Client: What is the target, and where does the binder sit?

Consultant: It is a bacterial DUF541 domain-containing protein. A 69-residue minibinder lies against a site of helices and loops, where nonpolar side chains are flanked by charged ones. Every structure and every effect on binding here is computed, not measured.

Client: Here is the target sequence: MKRYLHSFLAAAALAAATVSAGTSACAAGYDDHEALQGAKEVKVAFDITAGEAKALLGRLNIIDETRRSLIEQGVTPHFILSFRGPATKLVQTDVSKIKPEDRETAIKIAAKLKEMRNAKGVENLEQCAVAVREQGTRAEDVVPSVKVVGNAWISLMAYQNRGYAYIAP

And the starting binder: MSQLVIDYFFYLKVVSNDMTEDPVAKLIRRNLKTDEDYESLYQLMKENRGELSPAMIAGVERAYRERVG

This is the structural model for those sequences.
Amino acid sequence: MKRYLHSFLAAAALAAATVSAGTSACAAGYDDHEALQGAKEVKVAFDITAGEAKALLGRLNIIDETRRSLIEQGVTPHFILSFRGPATKLVQTDVSKIKPEDRETAIKIAAKLKEMRNAKGVENLEQCAVAVREQGTRAEDVVPSVKVVGNAWISLMAYQNRGYAYIAP
Amino acid sequence: MSQLVIDYFFYLKVVSNDMTEDPVAKLIRRNLKTDEDYESLYQLMKENRGELSPAMIAGVERAYRERVG
């Protein structure tokens, strides 16, 4: 009999993969397998309020890194990103409402949101309409990658009632 | 040309990437307020045409024409 075909030689690679379990596959020498306990999926609603442009971009970058790390560790993420409070001005296209020194970073935020909208495991990007009113922006100016919802607290409550974890990054 | 319009041009380039012509034109009309700003945006589009999506080019042209013409 053939030696299991050549691809069964990849079975030897499977054995090698088991030898390397829990190492470099877990992102540069650190892993989360103890907390994950073999979970196949995680559901998270992120409550995003950061109003400083570099902070907001940094939080988005870490959320995206978290998404990739879960996938690399064999876990399917289900992420909801909810924008409210001071973050609202940075998630909208009327550049005159963004401080001049923040506009370069706001461009990067818009690009990141577009990338994340299409990323595996990102289910929704949402902007609170109450926050739009309170922050003095307009719902029609919210970045195209993000949809307007009536009230972020209602959205966050509904997701949590369906078993989504809550993280305020 | 004002820094606001320059910043908006690059912002629009990012946010319009998956849009069609009409939404792009509407976004421009909501965000630019003066004939000077429309002329500046139009010139930036012409100068950078090779880097822009067809929808952005068409949307800028439409918004400009509707405003100026």

Consultant: Residues cited with numbers above 90 are the target's, and the rest are the binder's. Each variant is built on and compared with the working design, the best so far.

Client: Take L to K at position 4, where the first helix rests against target V95 and S96. Would you keep it or drop it?

Consultant: Drop it; predicted binding suffers. The lysine cannot be placed reliably, so lost nonpolar contact is only a tentative explanation.

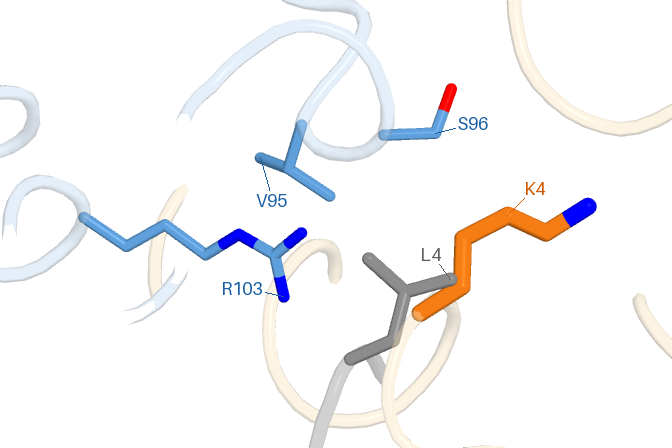
L to K at position 4, with the old side chain gray, the new one orange, and target V95, S96 and R103 blue. Dashes in these pictures mark polar contacts in a single prediction; the text follows the consensus of the predictions, so the two can differ.

Client: Would Y to L at position 8 with N to D at position 17 strengthen the grip? Y8 grazes T93 and V95, while loop residue N17 leans on K114.

Consultant: Yes, predicted binding strengthens greatly, and both enter the working design. L8 only brushes V95. D17 takes over from D18 in forming a salt bridge with K114, and the V14 backbone gains a hydrogen bond to that lysine. Better engagement of K114 may explain the gain, though neither substitution is isolated.

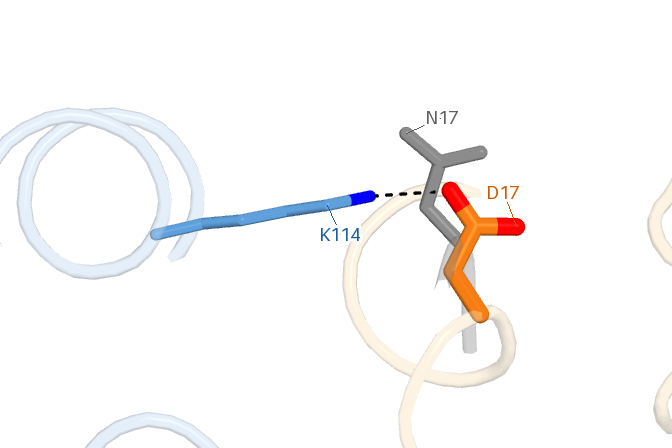
N to D at position 17, beside target K114.

Client: Y11 hydrogen-bonds to the Q92 backbone and contacts T93, V95, A106, I107 and A110; L27, in the second helix, meets T93. True or false: Y to H at position 11 with L to E at position 27 favors binding.

Consultant: False; the pair is predicted to disfavor it. H11 no longer reaches Q92, A106 or A110, and E27 sits near acidic D94 and D141. Reduced packing and charge repulsion probably outweigh the new salt bridges from K26 and R30.

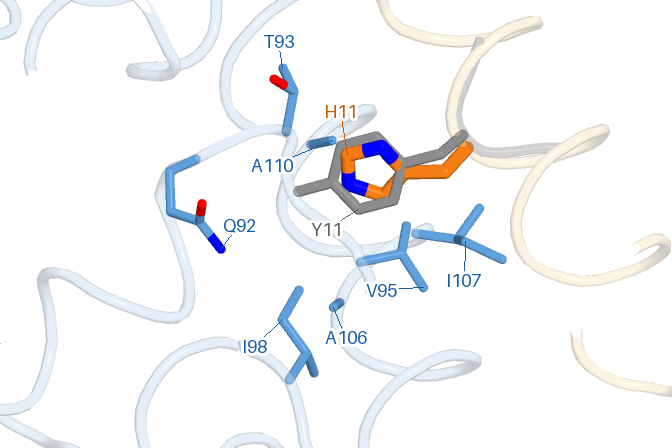
Y to H at position 11, with target Q92, T93, V95 and I107.

Client: Y to A at position 11 and D to P at position 17 replace that same tyrosine and the K114 partner. Good idea or bad?

Consultant: Bad idea; modelled binding drops. A11 scarcely reaches V95 and I107, and P17 cannot form a salt bridge. D18 returns to K114 but gives up R117. Either substitution could be responsible.

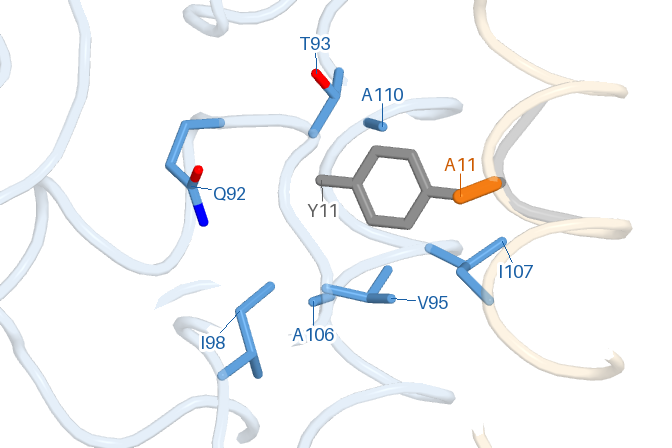
Y to A at position 11, with target T93, V95, I107 and A110.

Client: Would L to K at position 4 with M to L at position 19 destabilise the complex? L4 touches V95, and loop residue M19 touches P144.

Consultant: Yes, the complex is predicted to be less stable. L19 still meets P144, whereas K4 makes no lasting contact. Since K4 also loses alone, it is the likelier cause.

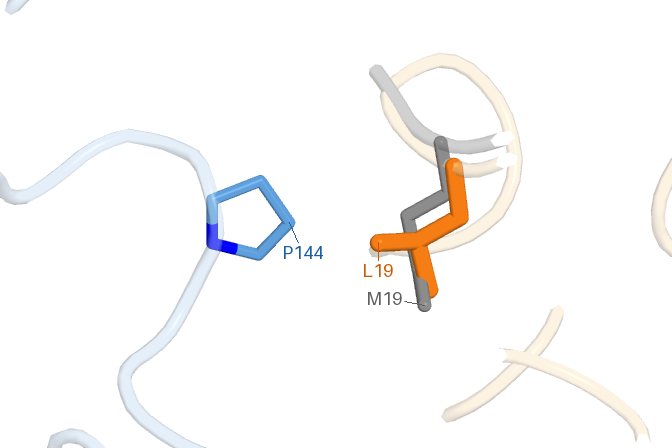
M to L at position 19, beside target P144.

Client: F10 skims I107, and D17 pairs with K114. Does F to V at position 10 with D to E at position 17 give a poorer binder?

Consultant: Yes, a far poorer one in the prediction. Yet V10 settles against I107 and E17 retains the salt bridge. R30 loses some contact with D141, but the contacts do not explain so large a drop.

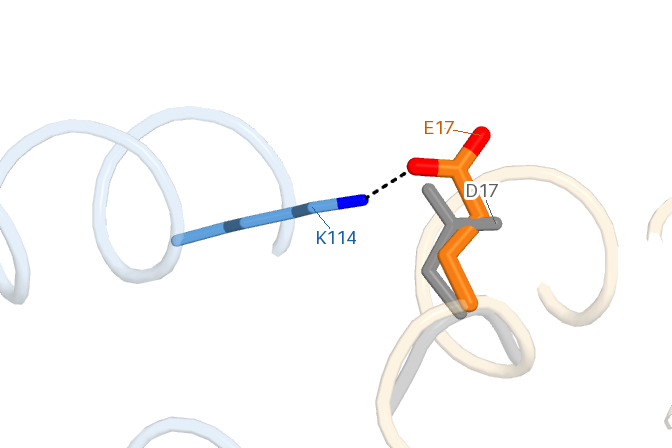
D to E at position 17, beside target K114.

Client: D7 lies against R103 in a salt bridge. Keep or drop D to Y at position 7?

Consultant: Drop it; computed binding suffers. Tyrosine still touches R103 but cannot complement its charge, and N31 loses a hydrogen bond to the S96 backbone. Both losses may contribute.

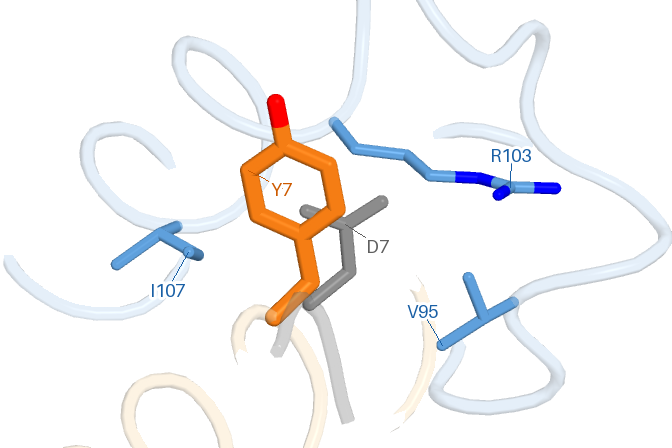
D to Y at position 7, with target V95, R103 and I107.

Client: N31, in the second helix, hydrogen-bonds to the backbone of V95 and S96. Would N to E at position 31 tighten the grip?

Consultant: No, the modelled grip weakens. Glutamate keeps only the V95 bond and brings negative charge near D94, so a neutral amide seems to suit this spot better.

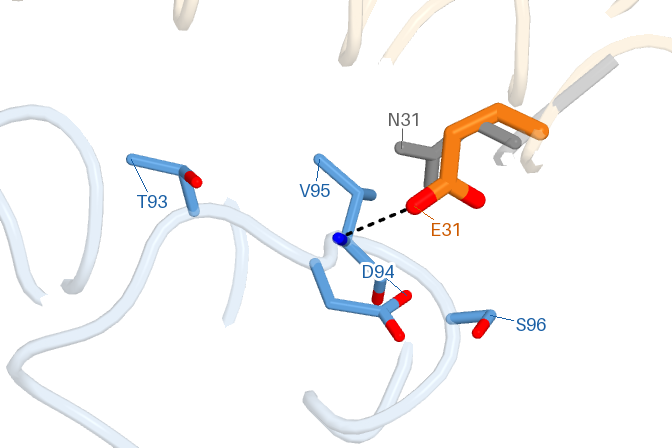
N to E at position 31, with target D94, V95 and S96.

Client: True or false: D to M at position 7 with L to F at position 27 favors binding. The old residues contact R103 and T93, respectively.

Consultant: False; it is predicted to disfavor binding strongly. M7 meets R103 and I107 without a salt bridge, and F27 stays against T93. Y11 loses A106 and N31 loses S96, suggesting that the larger side chains disturb how the binder sits.

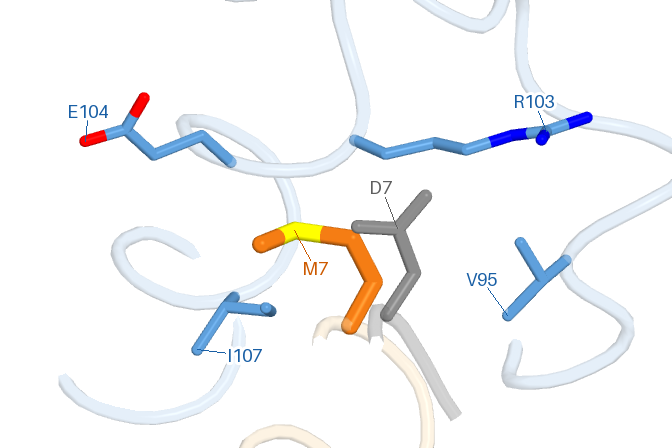
D to M at position 7, with target V95, R103 and I107.

Client: L8 lightly touches V95, as F10 does I107. Is L to R at position 8 with F to V at position 10 a good idea?

Consultant: A bad one; expected affinity falls. R8 bonds to the T93 backbone and contacts V95, while V10 meets I107. However, L4 and N31 both lose their hold on V95, so the new contacts may displace more useful ones.

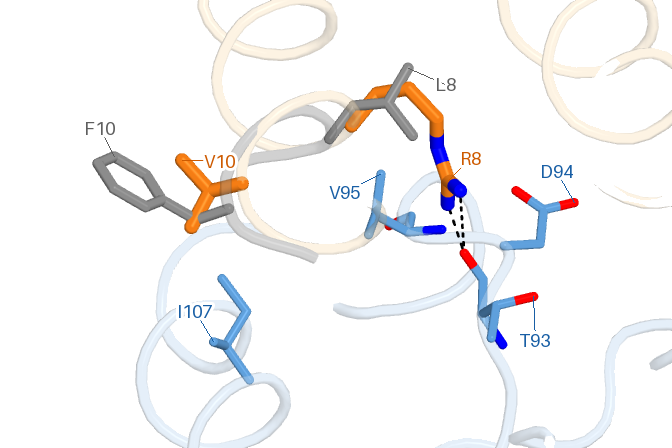
L to R at position 8 and F to V at position 10, with target T93, V95 and I107.

Client: Would L to V at position 27 with V to F at position 68 destabilise the complex? L27 rests on T93; V68, in the fourth helix, has no stable target contact.

Consultant: No, the complex is predicted to be stabilised, and both join the working design. V27 still rests on T93 and F68 stays off the interface, so the contacts leave this gain unexplained.

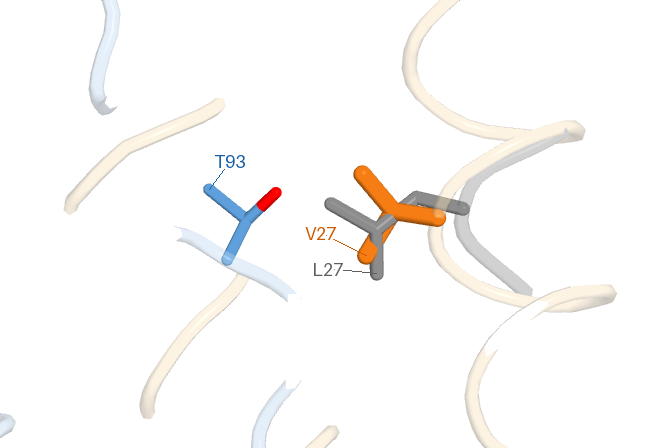
L to V at position 27, beside target T93.

Client: Does L to Q at position 4, replacing the leucine against V95, make a poorer binder?

Consultant: Yes, it is computed to be poorer. Glutamine hydrogen-bonds to R103, which apparently does not repay the lost nonpolar contact and a lost bond from N31 to the T93 backbone.

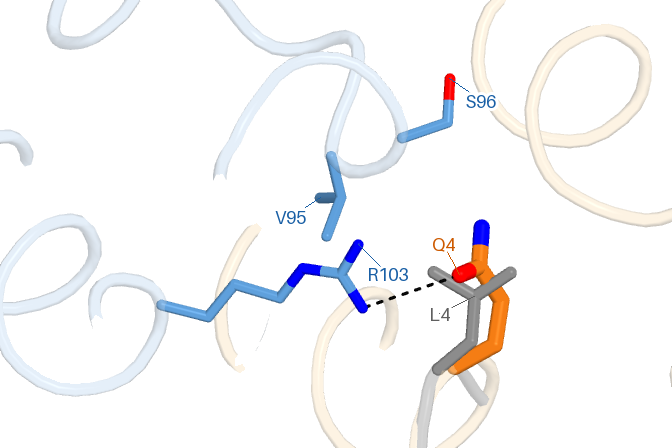
L to Q at position 4, with target V95, S96 and R103.

Client: Y11 now contacts T93, V95, A106, I107, A110 and V143, besides bonding to the Q92 backbone. Keep or drop Y to M at position 11?

Consultant: Keep it; predicted binding improves greatly, making this the working design. Methionine gives up the hydrogen bond but retains T93, V95, A106 and I107, while L8 closes on V95 and V15 on T93. A flexible nonpolar chain may let the helix seat better than the rigid ring does.

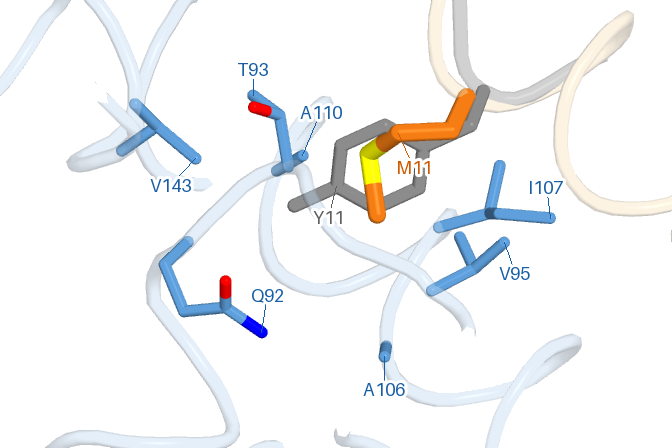
Y to M at position 11, with target T93, V95, A106 and I107.

Client: L4 now touches S96. R30 forms salt bridges with E140 and D141, though it lies against the similarly charged R138. Would L to K at position 4 with R to D at position 30 strengthen the grip?

Consultant: No, the predicted grip weakens. D30 pairs with R138 but trades the acidic partners for likely repulsion from D141. K4 hardly reaches the target and is unfavorable alone, so the charge reversal's own cost is uncertain.

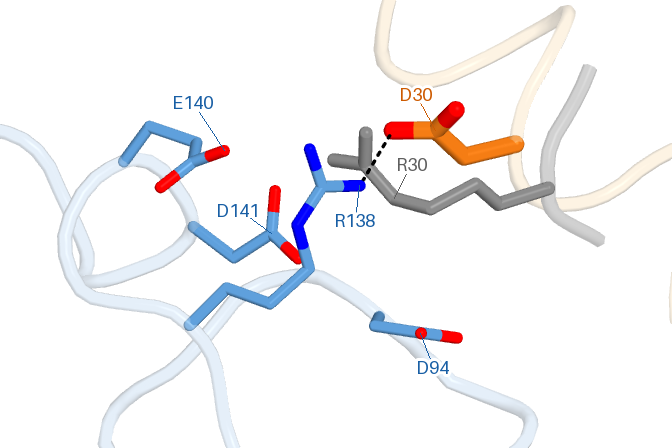
R to D at position 30, with target R138, E140 and D141.

Client: P23 makes no persistent target contact, and V27 now just skims T93, D94 and D141. True or false: P to Q at position 23 with V to A at position 27 favors binding.

Consultant: True, by prediction, and both are carried forward. Neither new residue holds the target, but R30 gains packing with D141, N31 with D94 and L4 with V95. Removing proline or trimming bulk may help the second helix settle.

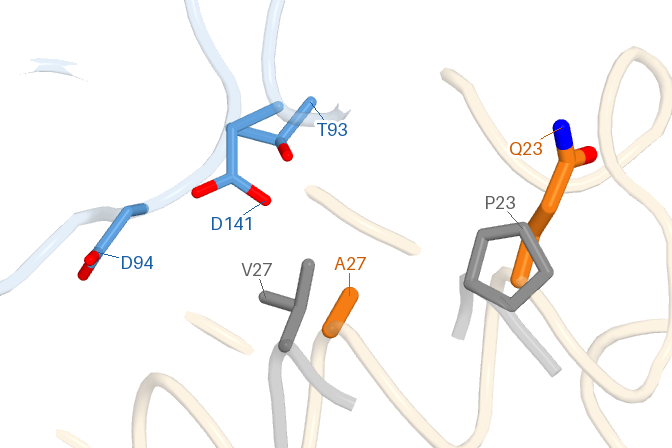
V to A at position 27 and P to Q at position 23, with target T93, D94 and D141.

Client: M11 sits against T93, V95 and I107; D18 pairs with R117 and touches P144. M to W at position 11 with D to Q at position 18: good idea or bad?

Consultant: Bad idea; modelled binding drops sharply. W11 reaches V143 but loses V95. Q18 contacts K114 and P144 and hydrogen-bonds to S145, without the R117 salt bridge. Excess bulk, lost charge or both could account for it.

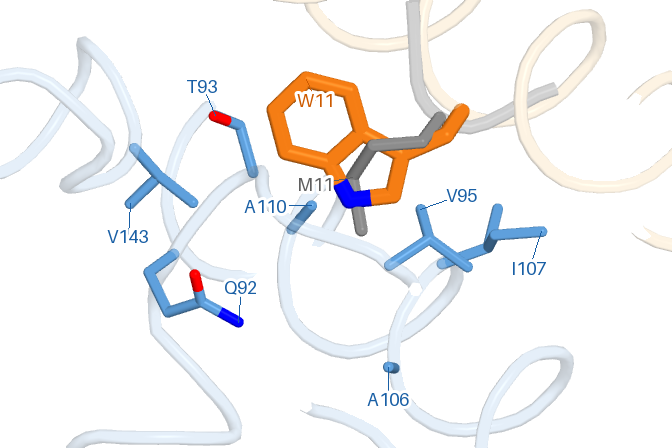
M to W at position 11, with target T93, V95, I107 and V143.

Client: Would L to D at position 4 with L to F at position 8 destabilise the complex? L4 lies on V95 and S96, while L8 grazes T93 and V95.

Consultant: No, predicted stability stays about the same, and the working design is unchanged. F8 remains peripheral. D4 forms a salt bridge with R103, which may offset the lost leucine packing in a way lysine and glutamine cannot.

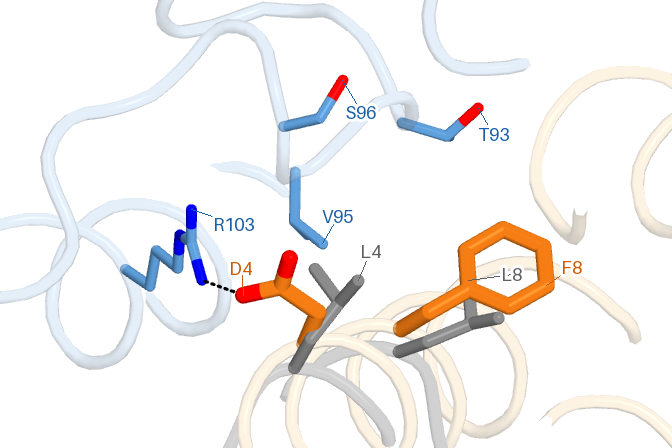
L to D at position 4 and L to F at position 8, with target T93, V95, S96 and R103.

Client: Does M to S at position 11, replacing the methionine against T93, V95 and I107, give a poorer binder?

Consultant: Yes, it is predicted to be far poorer. Serine scarcely reaches those residues, and L4 and D7 also lose V95. It seems too small and polar to anchor the helix.

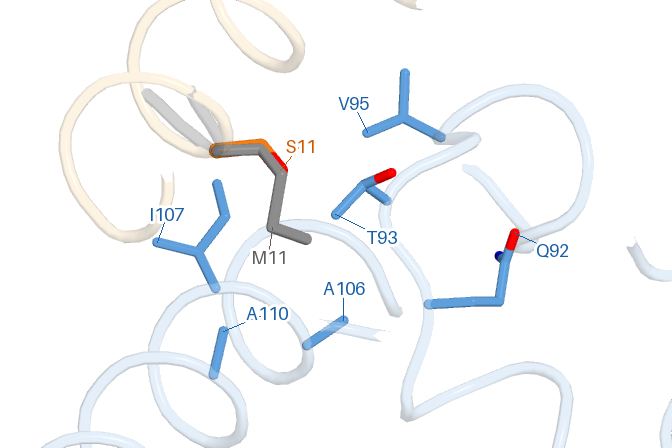
M to S at position 11, with target T93, V95 and I107.

Client: D7 touches V95 and pairs with R103, while L8 brushes T93 and V95. Keep or drop D to G at position 7 with L to A at position 8?

Consultant: Either way; computed binding hardly shifts, so the working design stands. Both small residues make only faint contact, but F10 gains I107 and M11 gains A106 and A110. Closer packing may compensate for the missing salt bridge, something tyrosine or methionine at position 7 might prevent.

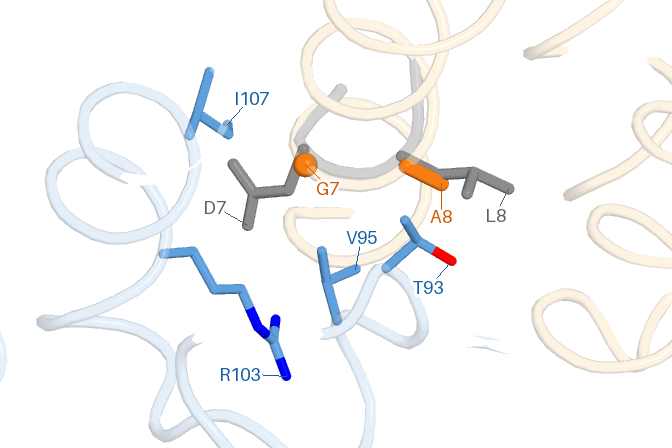
D to G at position 7 and L to A at position 8, with target T93, V95, R103 and I107.

Client: Which design ranks best overall?

Consultant: The one carrying L8, M11, D17, Q23, A27 and F68. It is predicted to bind far better than the start, with a confidently modelled interface.

Its sequence is: MSQLVIDLFFMLKVVSDDMTEDQVAKAIRRNLKTDEDYESLYQLMKENRGELSPAMIAGVERAYRERFG

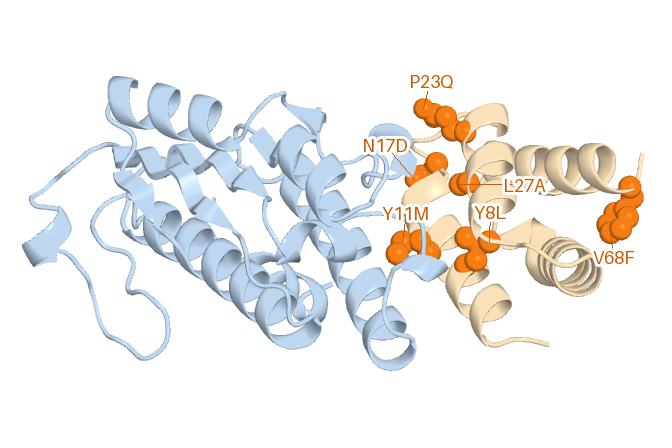
The final complex, with the target pale blue, the binder pale orange and side chains that differ from the start as orange spheres.

Client: So what does this target want from a binder?

Consultant: The predictions favor a flexible nonpolar anchor at position 11, against target T93, V95 and I107. Methionine far outranks tyrosine and serine, while histidine, alanine and tryptophan each lose in paired substitutions. Around it, L4 covers V95 and S96, V14 meets A110 and A111, and V15 and M19 meet P144.

At the edges they favor complementary charges, with D17 facing K114, D18 facing R117 and R30 facing D141, plus neutral N31 bonding to the target backbone. D7 pairs with R103, although glycine is tolerated there alongside A8. Smaller residues at position 27 accompany gains, but never in isolation.

They disfavor lysine or glutamine at position 4, bulk at position 7 and glutamate near target D94. Added contacts alone do not reliably raise predicted affinity, so each substitution needs judging by what it costs elsewhere in the interface.